# A minibinder at the arginine-bearing face of a head-tail adaptor

An arginine projects from a strand of the Bacillota head-tail adaptor, offering a charged tip and a long, partly nonpolar stem. A tyrosine, histidines and the leucines of an N-terminal helix share the site with it.

Target: MLAGLLNETVTVERVGRTSDGQGGWLESWQEVGIQRARVRPASAREREAGRVTEALITHVVYLPPGADVRRGDRIRRANGEELTVVAVRRPSAGHHLEVDAEATQHGG

Starting binder: SEDELEDIADRTLFIVSNQVGPNANITEDELVAKMVRFFLSEYPDLGYSEEEATELFREFLEAVAKENQ

This is the structural model for those sequences.
């Protein structure tokens, strides 16, 4: 109960291709997994580091060490916010993953 | 620095809460104790005593609880 209140559940999505039935392909976001997560805003230092590498980092996401997540994936938060995975960091201690992410606009 | 400490606290909270699981019947004091043990084990060079770390994580959890309201 207490632990569940401190973290959130997010959905990891990835672009997949399915046949359109006419020899072509349709691209769509497909659910890859549902994960416990902690999401926080990126610090000023982290935002500046992203600007040096031309990456827009607005959030950092902590995920369990076995989570299937890749650059380009979308993380959907319970509040509806969508975050695009810019980079996945795997600290050597192996306790968790750290994901650098960019918040995206709805629609468009 | 304060930003690094906040990041470490967030990291510690996630790691420990993930280890205990969402269905754990754990008190706040037990959660704090687990976070303190993890923190002191992983960051001995920061020089915190058990009492200082306990205060840190109690304050941190209070702040997190307010954010979730």
């Amino acid at each position: 109960m207490l632990a569940g209140l401190l973290n959130e559940t997010v959905t990891v999505e990835r672009v997949g291709r399915t046949s359109d039935g006419q020899g072509g392909w349709l691209e769509s976001w497909q659910e890859v997994g549902i994960q416990r997560a902690r999401v926080r805003p990126a610090s000023a230092r982290e935002r500046e580091a992203g600007r040096v590498t031309e990456a827009l980092i607005t959030h950092v996401v902590y995920l369990p060490p076995g989570a299937d997540v890749r650059r380009g994936d979308r993380i959907r938060r319970a509040n509806g916010e969508e975050l695009t995975v810019v980079a996945v960091r795997r600290p050597s201690a192996g306790h968790h993953l750290e994901v650098d992410a960019e918040a995206t606009q709805h629609g468009g | 620095s304060e930003d690094e400490l906040e990041d470490i606290a967030d990291r510690t909270l996630f790691i420990v809460s993930n280890q205990v699981g969402p269905n754990a019947n754990i008190t706040e004091d037990e959660l704090v104790a687990k976070m303190v043990r993890f923190f002191l084990s992983e960051y001995p060079d920061l020089g915190y005593s058990e009492e200082e770390a306990t205060e840190l994580f109690r304050e941190f959890l209070e702040a997190v609880a307010k954010e979730n309201q």

The binder had three helices, the first lying across the site. All structures and binding outcomes here were predicted by computer, not measured. Each variant was made from, and compared with, the best design so far, called the incumbent. Changed positions always belong to the binder.

## 1. Position 10

The first change was D to N at position 10, in helix 1. The aspartate had formed a salt bridge with target R38 and rested against R40 and Y62. Predicted binding was far stronger, and the variant became the incumbent. N10 kept those neighbours and hydrogen-bonded to R38, while binder F14 gained a backbone hydrogen bond to target N7. A neutral amide may satisfy the arginine without the cost of partly burying a charge.

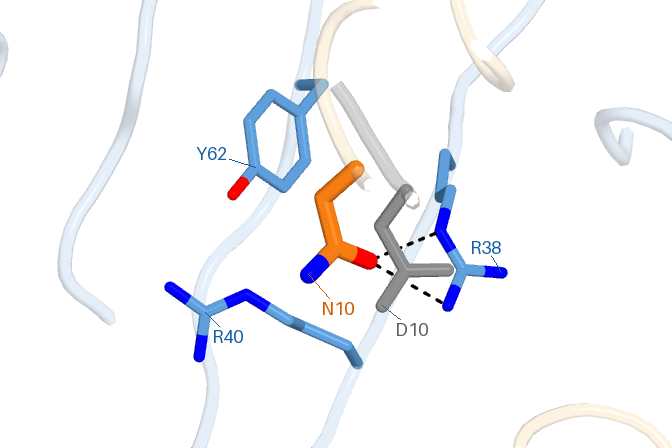
D to N at position 10 beside target R38, R40 and Y62, with the old side chain gray, the new one orange and target residues blue. Dashes in these pictures mark polar contacts in a single prediction; some don't hold up in repeat predictions, and the text doesn't count them.

## 2. Positions 24 and 64

This variant combined A to L at loop position 24 with V to N at position 64, in helix 3. The alanine had grazed target L6, and the valine had lain against L5 and R38. The modelled interface deteriorated. L24 found no lasting partner, and N64 hydrogen-bonded to R38 but left L5. Lost nonpolar contact may have contributed.

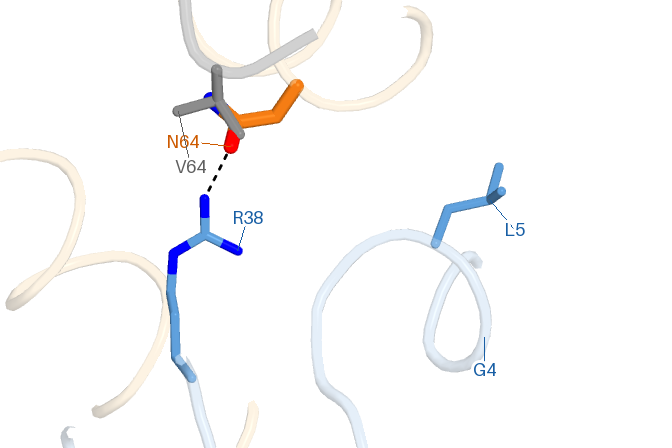
V to N at position 64, with target G4, L5 and R38.

## 3. Positions 6 and 18

Helix 1 received E to N at position 6, previously without a regular partner, and N to Q at position 18, which had hydrogen-bonded to target N7. The pair came out far ahead in the prediction and was carried forward. Q18 kept that bond and also reached target R36, while N6 brushed R40. The longer amide, the removed charge or both could be responsible.

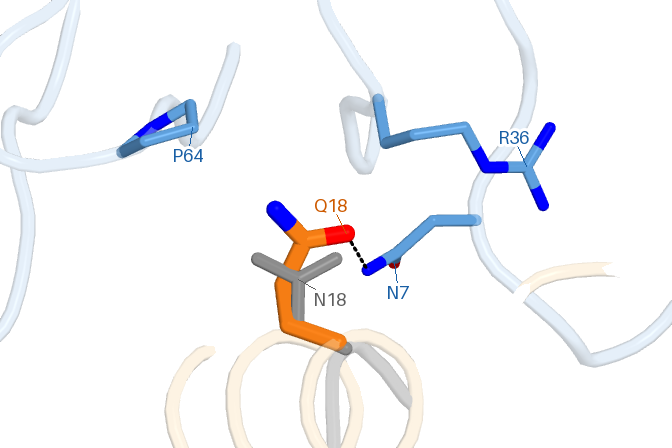
N to Q at position 18, with target N7, R36 and P64.

## 4. Positions 64 and 65

In helix 3, V to L at position 64 accompanied A to P at position 65. The valine had contacted target L5 and R38, and the alanine had grazed L5. The changes were predicted to destabilize the complex. The binder shifted, L64 met target L6 and R38, and binder F14 lost target N7. Proline, lacking a backbone NH, may have distorted the helix.

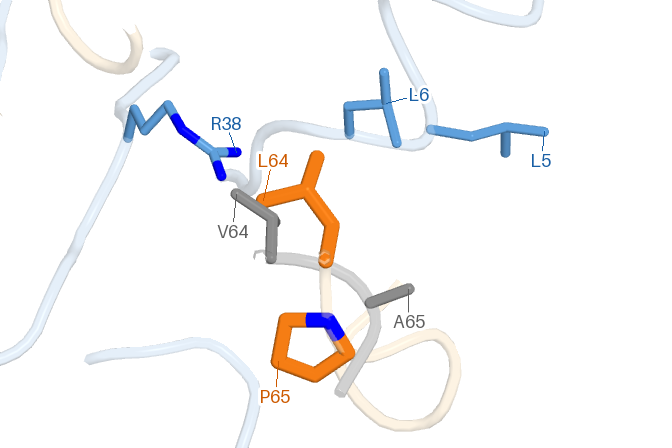
V to L at position 64 and A to P at 65, with target L5, L6 and R38.

## 5. Positions 26 and 31

Next came I to L at loop position 26, which had skimmed target L2, and L to Q at position 31 in helix 2, which had nestled against target L5 and L6. Predicted binding was much weaker. L26 stayed peripheral, while Q31 left the leucines to hydrogen-bond with the backbone of target A3. A polar group probably suited this greasy patch poorly, although neither change was tested alone.

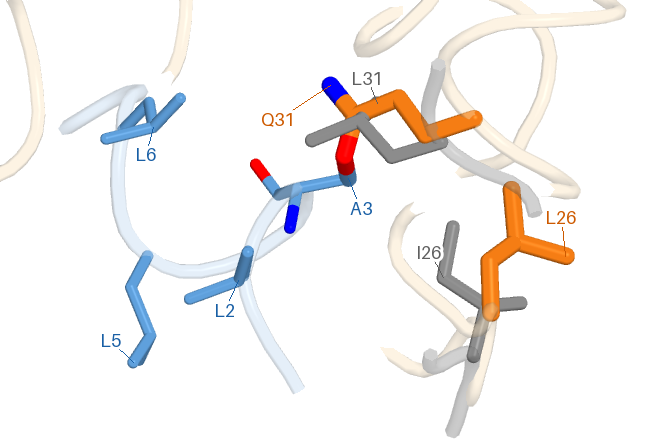
L to Q at position 31 and I to L at 26, with target L2, A3, L5 and L6.

## 6. Positions 13 and 20

Helix 1 took L to Y at position 13 and V to L at position 20. The old residues had leaned on target R38 and grazed L6, respectively. This variant fell behind in the prediction. Y13 added hydrogen bonds to the backbone of target L5 and L6, and L20 stayed marginal, but binder L61 and V64 lost target contacts. The ring may have crowded helix 3 away.

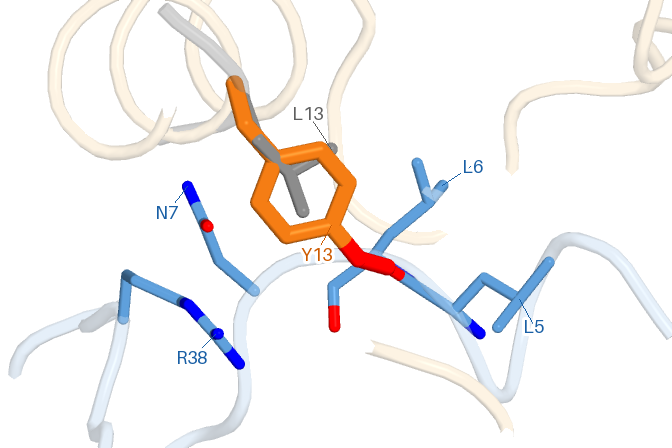
L to Y at position 13, with target L5, L6, N7 and R38.

## 7. Position 17

The lone change was S to Y at position 17, in helix 1. The serine had sat against target L6 and hydrogen-bonded to both the side chain and backbone of N7. The modelled interface deteriorated sharply. Y17 touched L6, N7 and R36 without making those bonds, and binder F14 and Q18 also lost theirs to N7. The ring was apparently too bulky for this polar network.

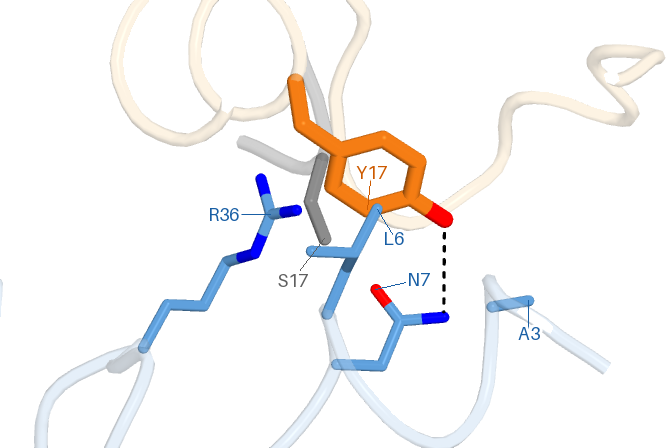
S to Y at position 17, with target A3, L6, N7 and R36.

## 8. Positions 7 and 38

D to Y at position 7, in helix 1, was paired with F to L at position 38, in helix 2. The aspartate had salt-bridged target R40 and hydrogen-bonded to Y62, despite lying near acidic E98; the phenylalanine had brushed H95. Predicted binding dropped steeply. Y7 hydrogen-bonded to E98 but gave up R40, L38 lost touch, and binder F14 parted from target N7. Helix 1 may have been unseated.

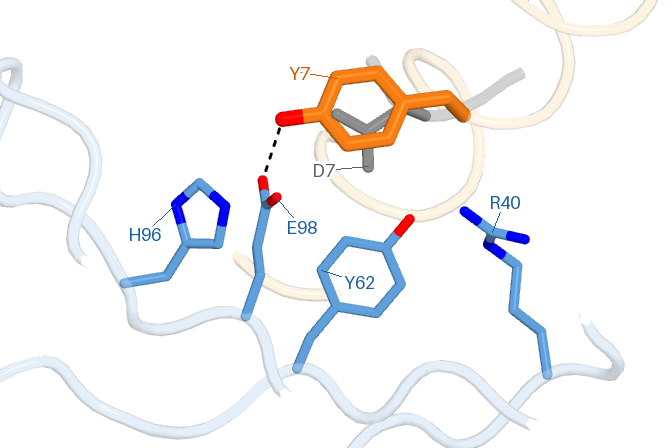
D to Y at position 7, with target R40, Y62, H96 and E98.

## 9. Position 26

The change was I to V at loop position 26, where isoleucine had only skimmed target L2. Predicted binding was essentially unchanged, and the incumbent stayed. Valine skimmed L2 too, suggesting that the missing carbon had contributed little.

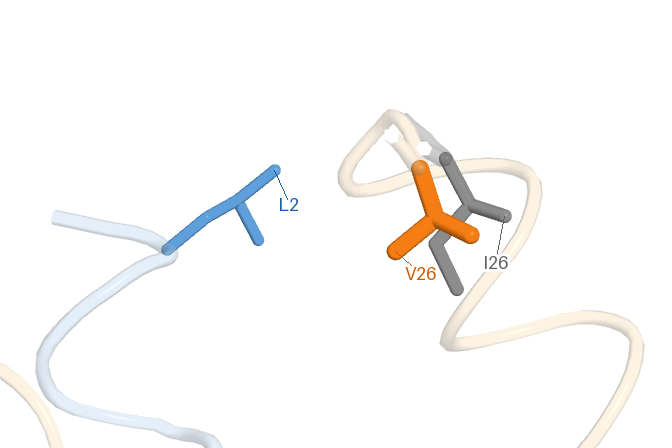
I to V at position 26, with target L2.

## 10. Positions 14 and 18

Helix 1 received F to D at position 14 and Q to D at position 18. The phenylalanine had been surrounded by target N7, A37, R38, Y62, L63, P64 and H96, and the glutamine had engaged N7 and R36. The variant came out far behind in the prediction. The binder could not be placed reliably, so its contacts are unknown. Exchanging an enclosed ring for a small charged group was plausibly costly.

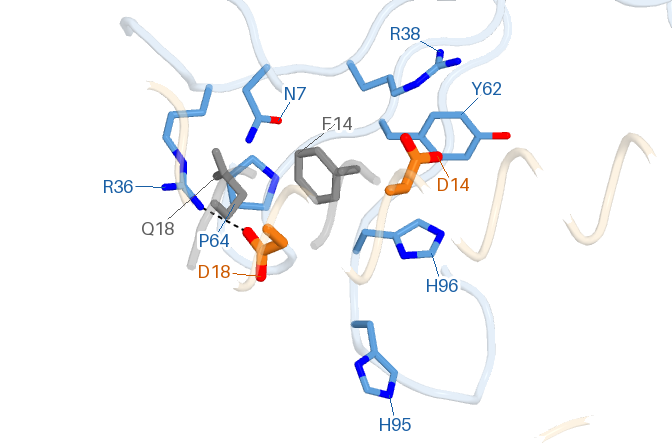
F to D at position 14 and Q to D at 18, with target N7, R36, R38, Y62, P64, H95 and H96.

## 11. Positions 10 and 24

N to T at position 10 came with A to W at position 24. The asparagine had hydrogen-bonded to target R38, and the alanine had grazed L6. Together they were predicted to destabilize the complex greatly. T10 kept its neighbours but not the bond. W24 spread over target L2, L5 and L6, while binder S17 lost L6. Either the missing amide or the intruding ring could explain the decline.

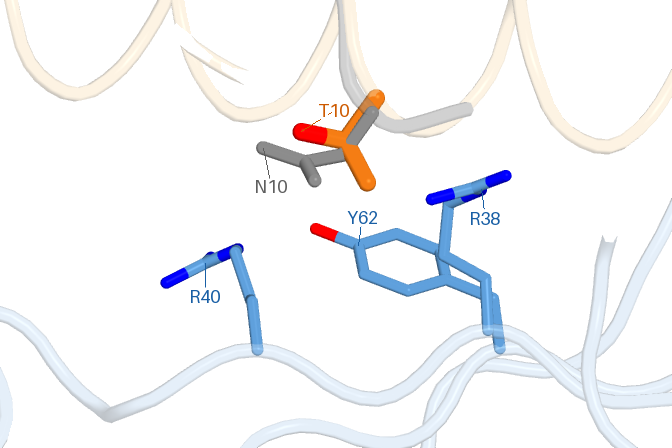
N to T at position 10, with target R38, R40 and Y62.

## 12. Positions 9 and 11

Helix 1 took A to L at position 9, which had no regular partner, and R to V at position 11, which had hydrogen-bonded to target H96 and salt-bridged E98. The modelled interface improved, making this the incumbent. L9 remained unengaged, and V11 lay against target Y62 and H96. Nonpolar contact with these rings may have outweighed the salt bridge, though leucine could also have steadied the helix.

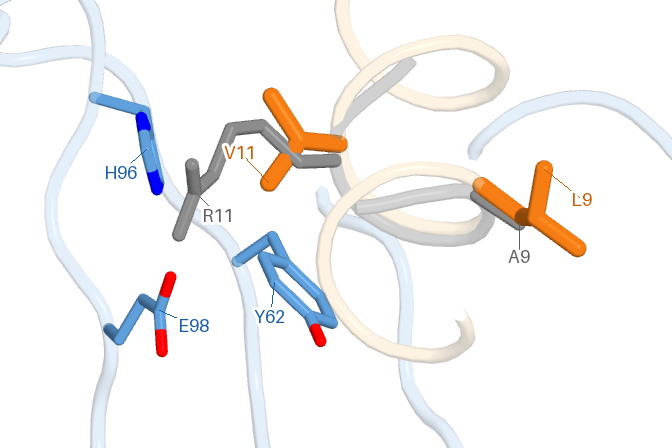
R to V at position 11 and A to L at 9, with target Y62, H96 and E98.

## 13. Positions 3 and 14

This variant joined D to E at position 3, early in helix 1 beside target R45, with F to Q at position 14, the enclosed ring. Predicted binding was far weaker. E3 gained a salt bridge to R45, but Q14 lost target A37, L63, P64 and H96. Glutamine probably could not fill the space the ring had occupied.

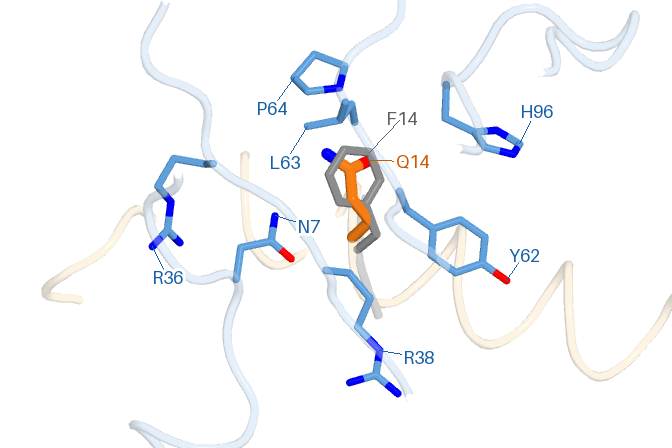
F to Q at position 14, with target N7, R36, R38, Y62, L63, P64 and H96.

## 14. Positions 13 and 65

L to F at position 13, next to target R38, accompanied A to L at position 65, which had grazed L5. The modelled interface deteriorated severely. Both new residues settled against target L5, and F13 also reached L6, but binder F14 lost target N7. As with tyrosine, a ring at 13 may have displaced more useful contacts.

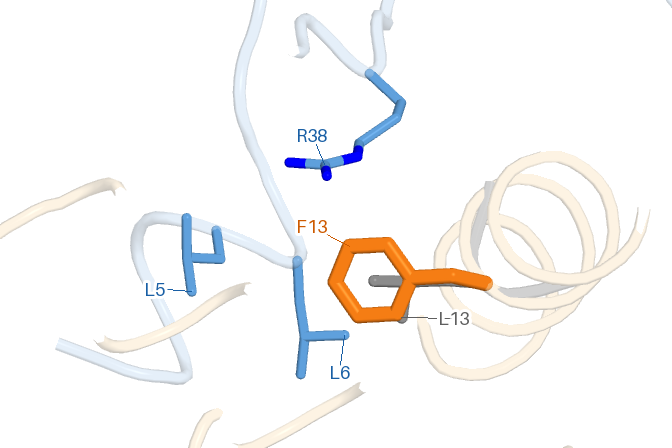
L to F at position 13, with target L5, L6 and R38.

## 15. Positions 3 and 22

The changes were D to Q at position 3, beside target R45, and P to W at loop position 22, which had brushed R36. Predicted binding was weaker. Q3 hydrogen-bonded to target S43 and E46, and W22 lay against R36, while binder D7 lost its bond to target Y62. These contacts do not clearly explain the result.

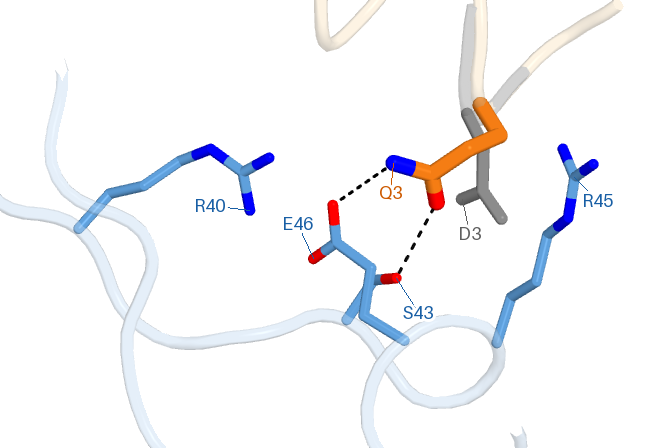
D to Q at position 3, with target R40, S43, R45 and E46.

## 16. Positions 11 and 42

V to M at position 11, against target Y62 and H96, came with E to S at position 42 in helix 2, which had skimmed H95. The prediction hardly moved, and neither was kept. S42 lost touch, while M11 met the same rings, apparently serving as well as valine.

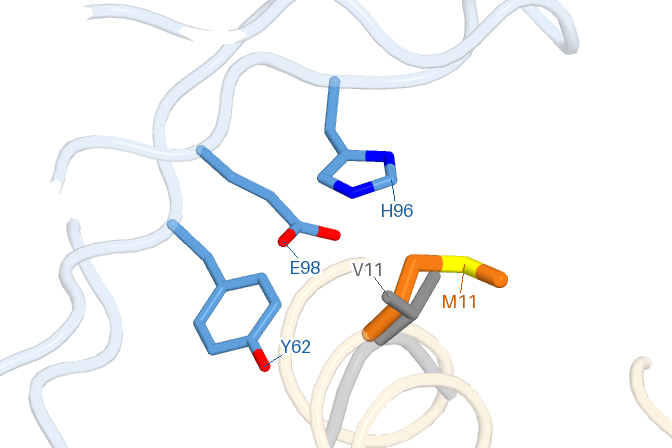
V to M at position 11, with target Y62, H96 and E98.

## 17. Positions 11 and 55

V to I at position 11, again beside target Y62 and H96, was paired with E to K at position 55, an unengaged site in helix 3. The variant drew level in the prediction, leaving the incumbent in place. I11 preserved both contacts and K55 made none, suggesting tolerance at both positions.

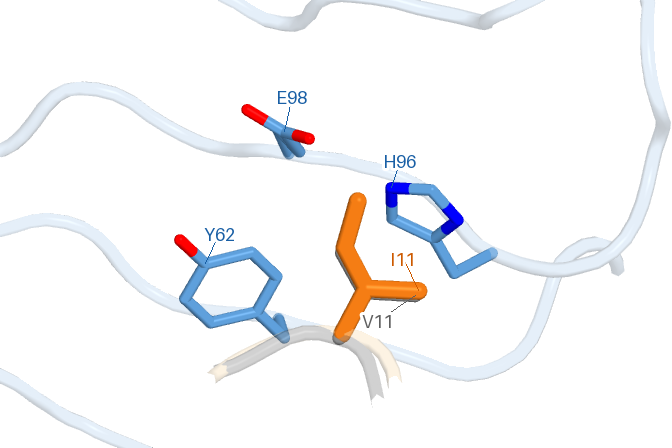
V to I at position 11, with target Y62, H96 and E98.

## 18. Positions 64 and 67

Helix 3 received V to Q at position 64, against target L5 and R38, and E to D at position 67, which had salt-bridged R38 and touched P41. Predicted binding stayed about the same, and neither was adopted. D67 lost its partners, but Q64 hydrogen-bonded to R38 while retaining L5, perhaps in compensation.

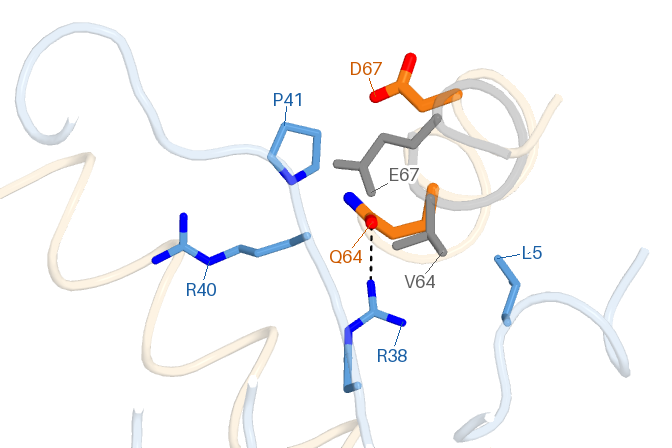
V to Q at position 64 and E to D at 67, with target L5, R38, R40 and P41.

## What the target wants

The best design was variant 12, carrying N6, L9, N10, V11 and Q18. Its modelled interface was confident, and its predicted binding far stronger than at the start.

Final binder: SEDELNDILNVTLFIVSQQVGPNANITEDELVAKMVRFFLSEYPDLGYSEEEATELFREFLEAVAKENQ

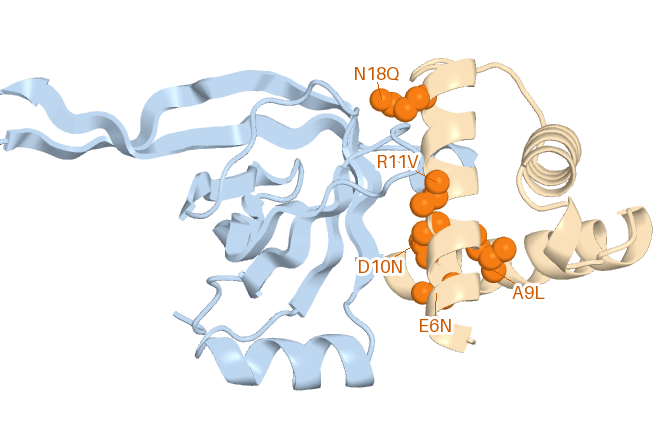
The final complex, with the target pale blue, the binder pale orange and side chains that differ from the start as orange spheres.

The predictions favored an interface carried by helix 1: phenylalanine at 14 between target R38, Y62 and P64, a neutral amide at 10 for R38, and small serine at 17, with glutamine at 18, bonding to target N7. Valine, methionine and isoleucine all suited position 11, against target Y62 and H96. Aspartate at 7 and leucines at 13 and 31 appeared worth keeping, as did a side chain at 64 that stayed in contact with target L5, although this evidence came from paired changes.

The predictions disfavored variants with rings at 7, 13 or 17, polar residues at 14 or 31, or proline in helix 3. Added contacts and salt bridges did not ensure stronger predicted binding, and many weaker variants had disturbed the hydrogen bonds around target N7.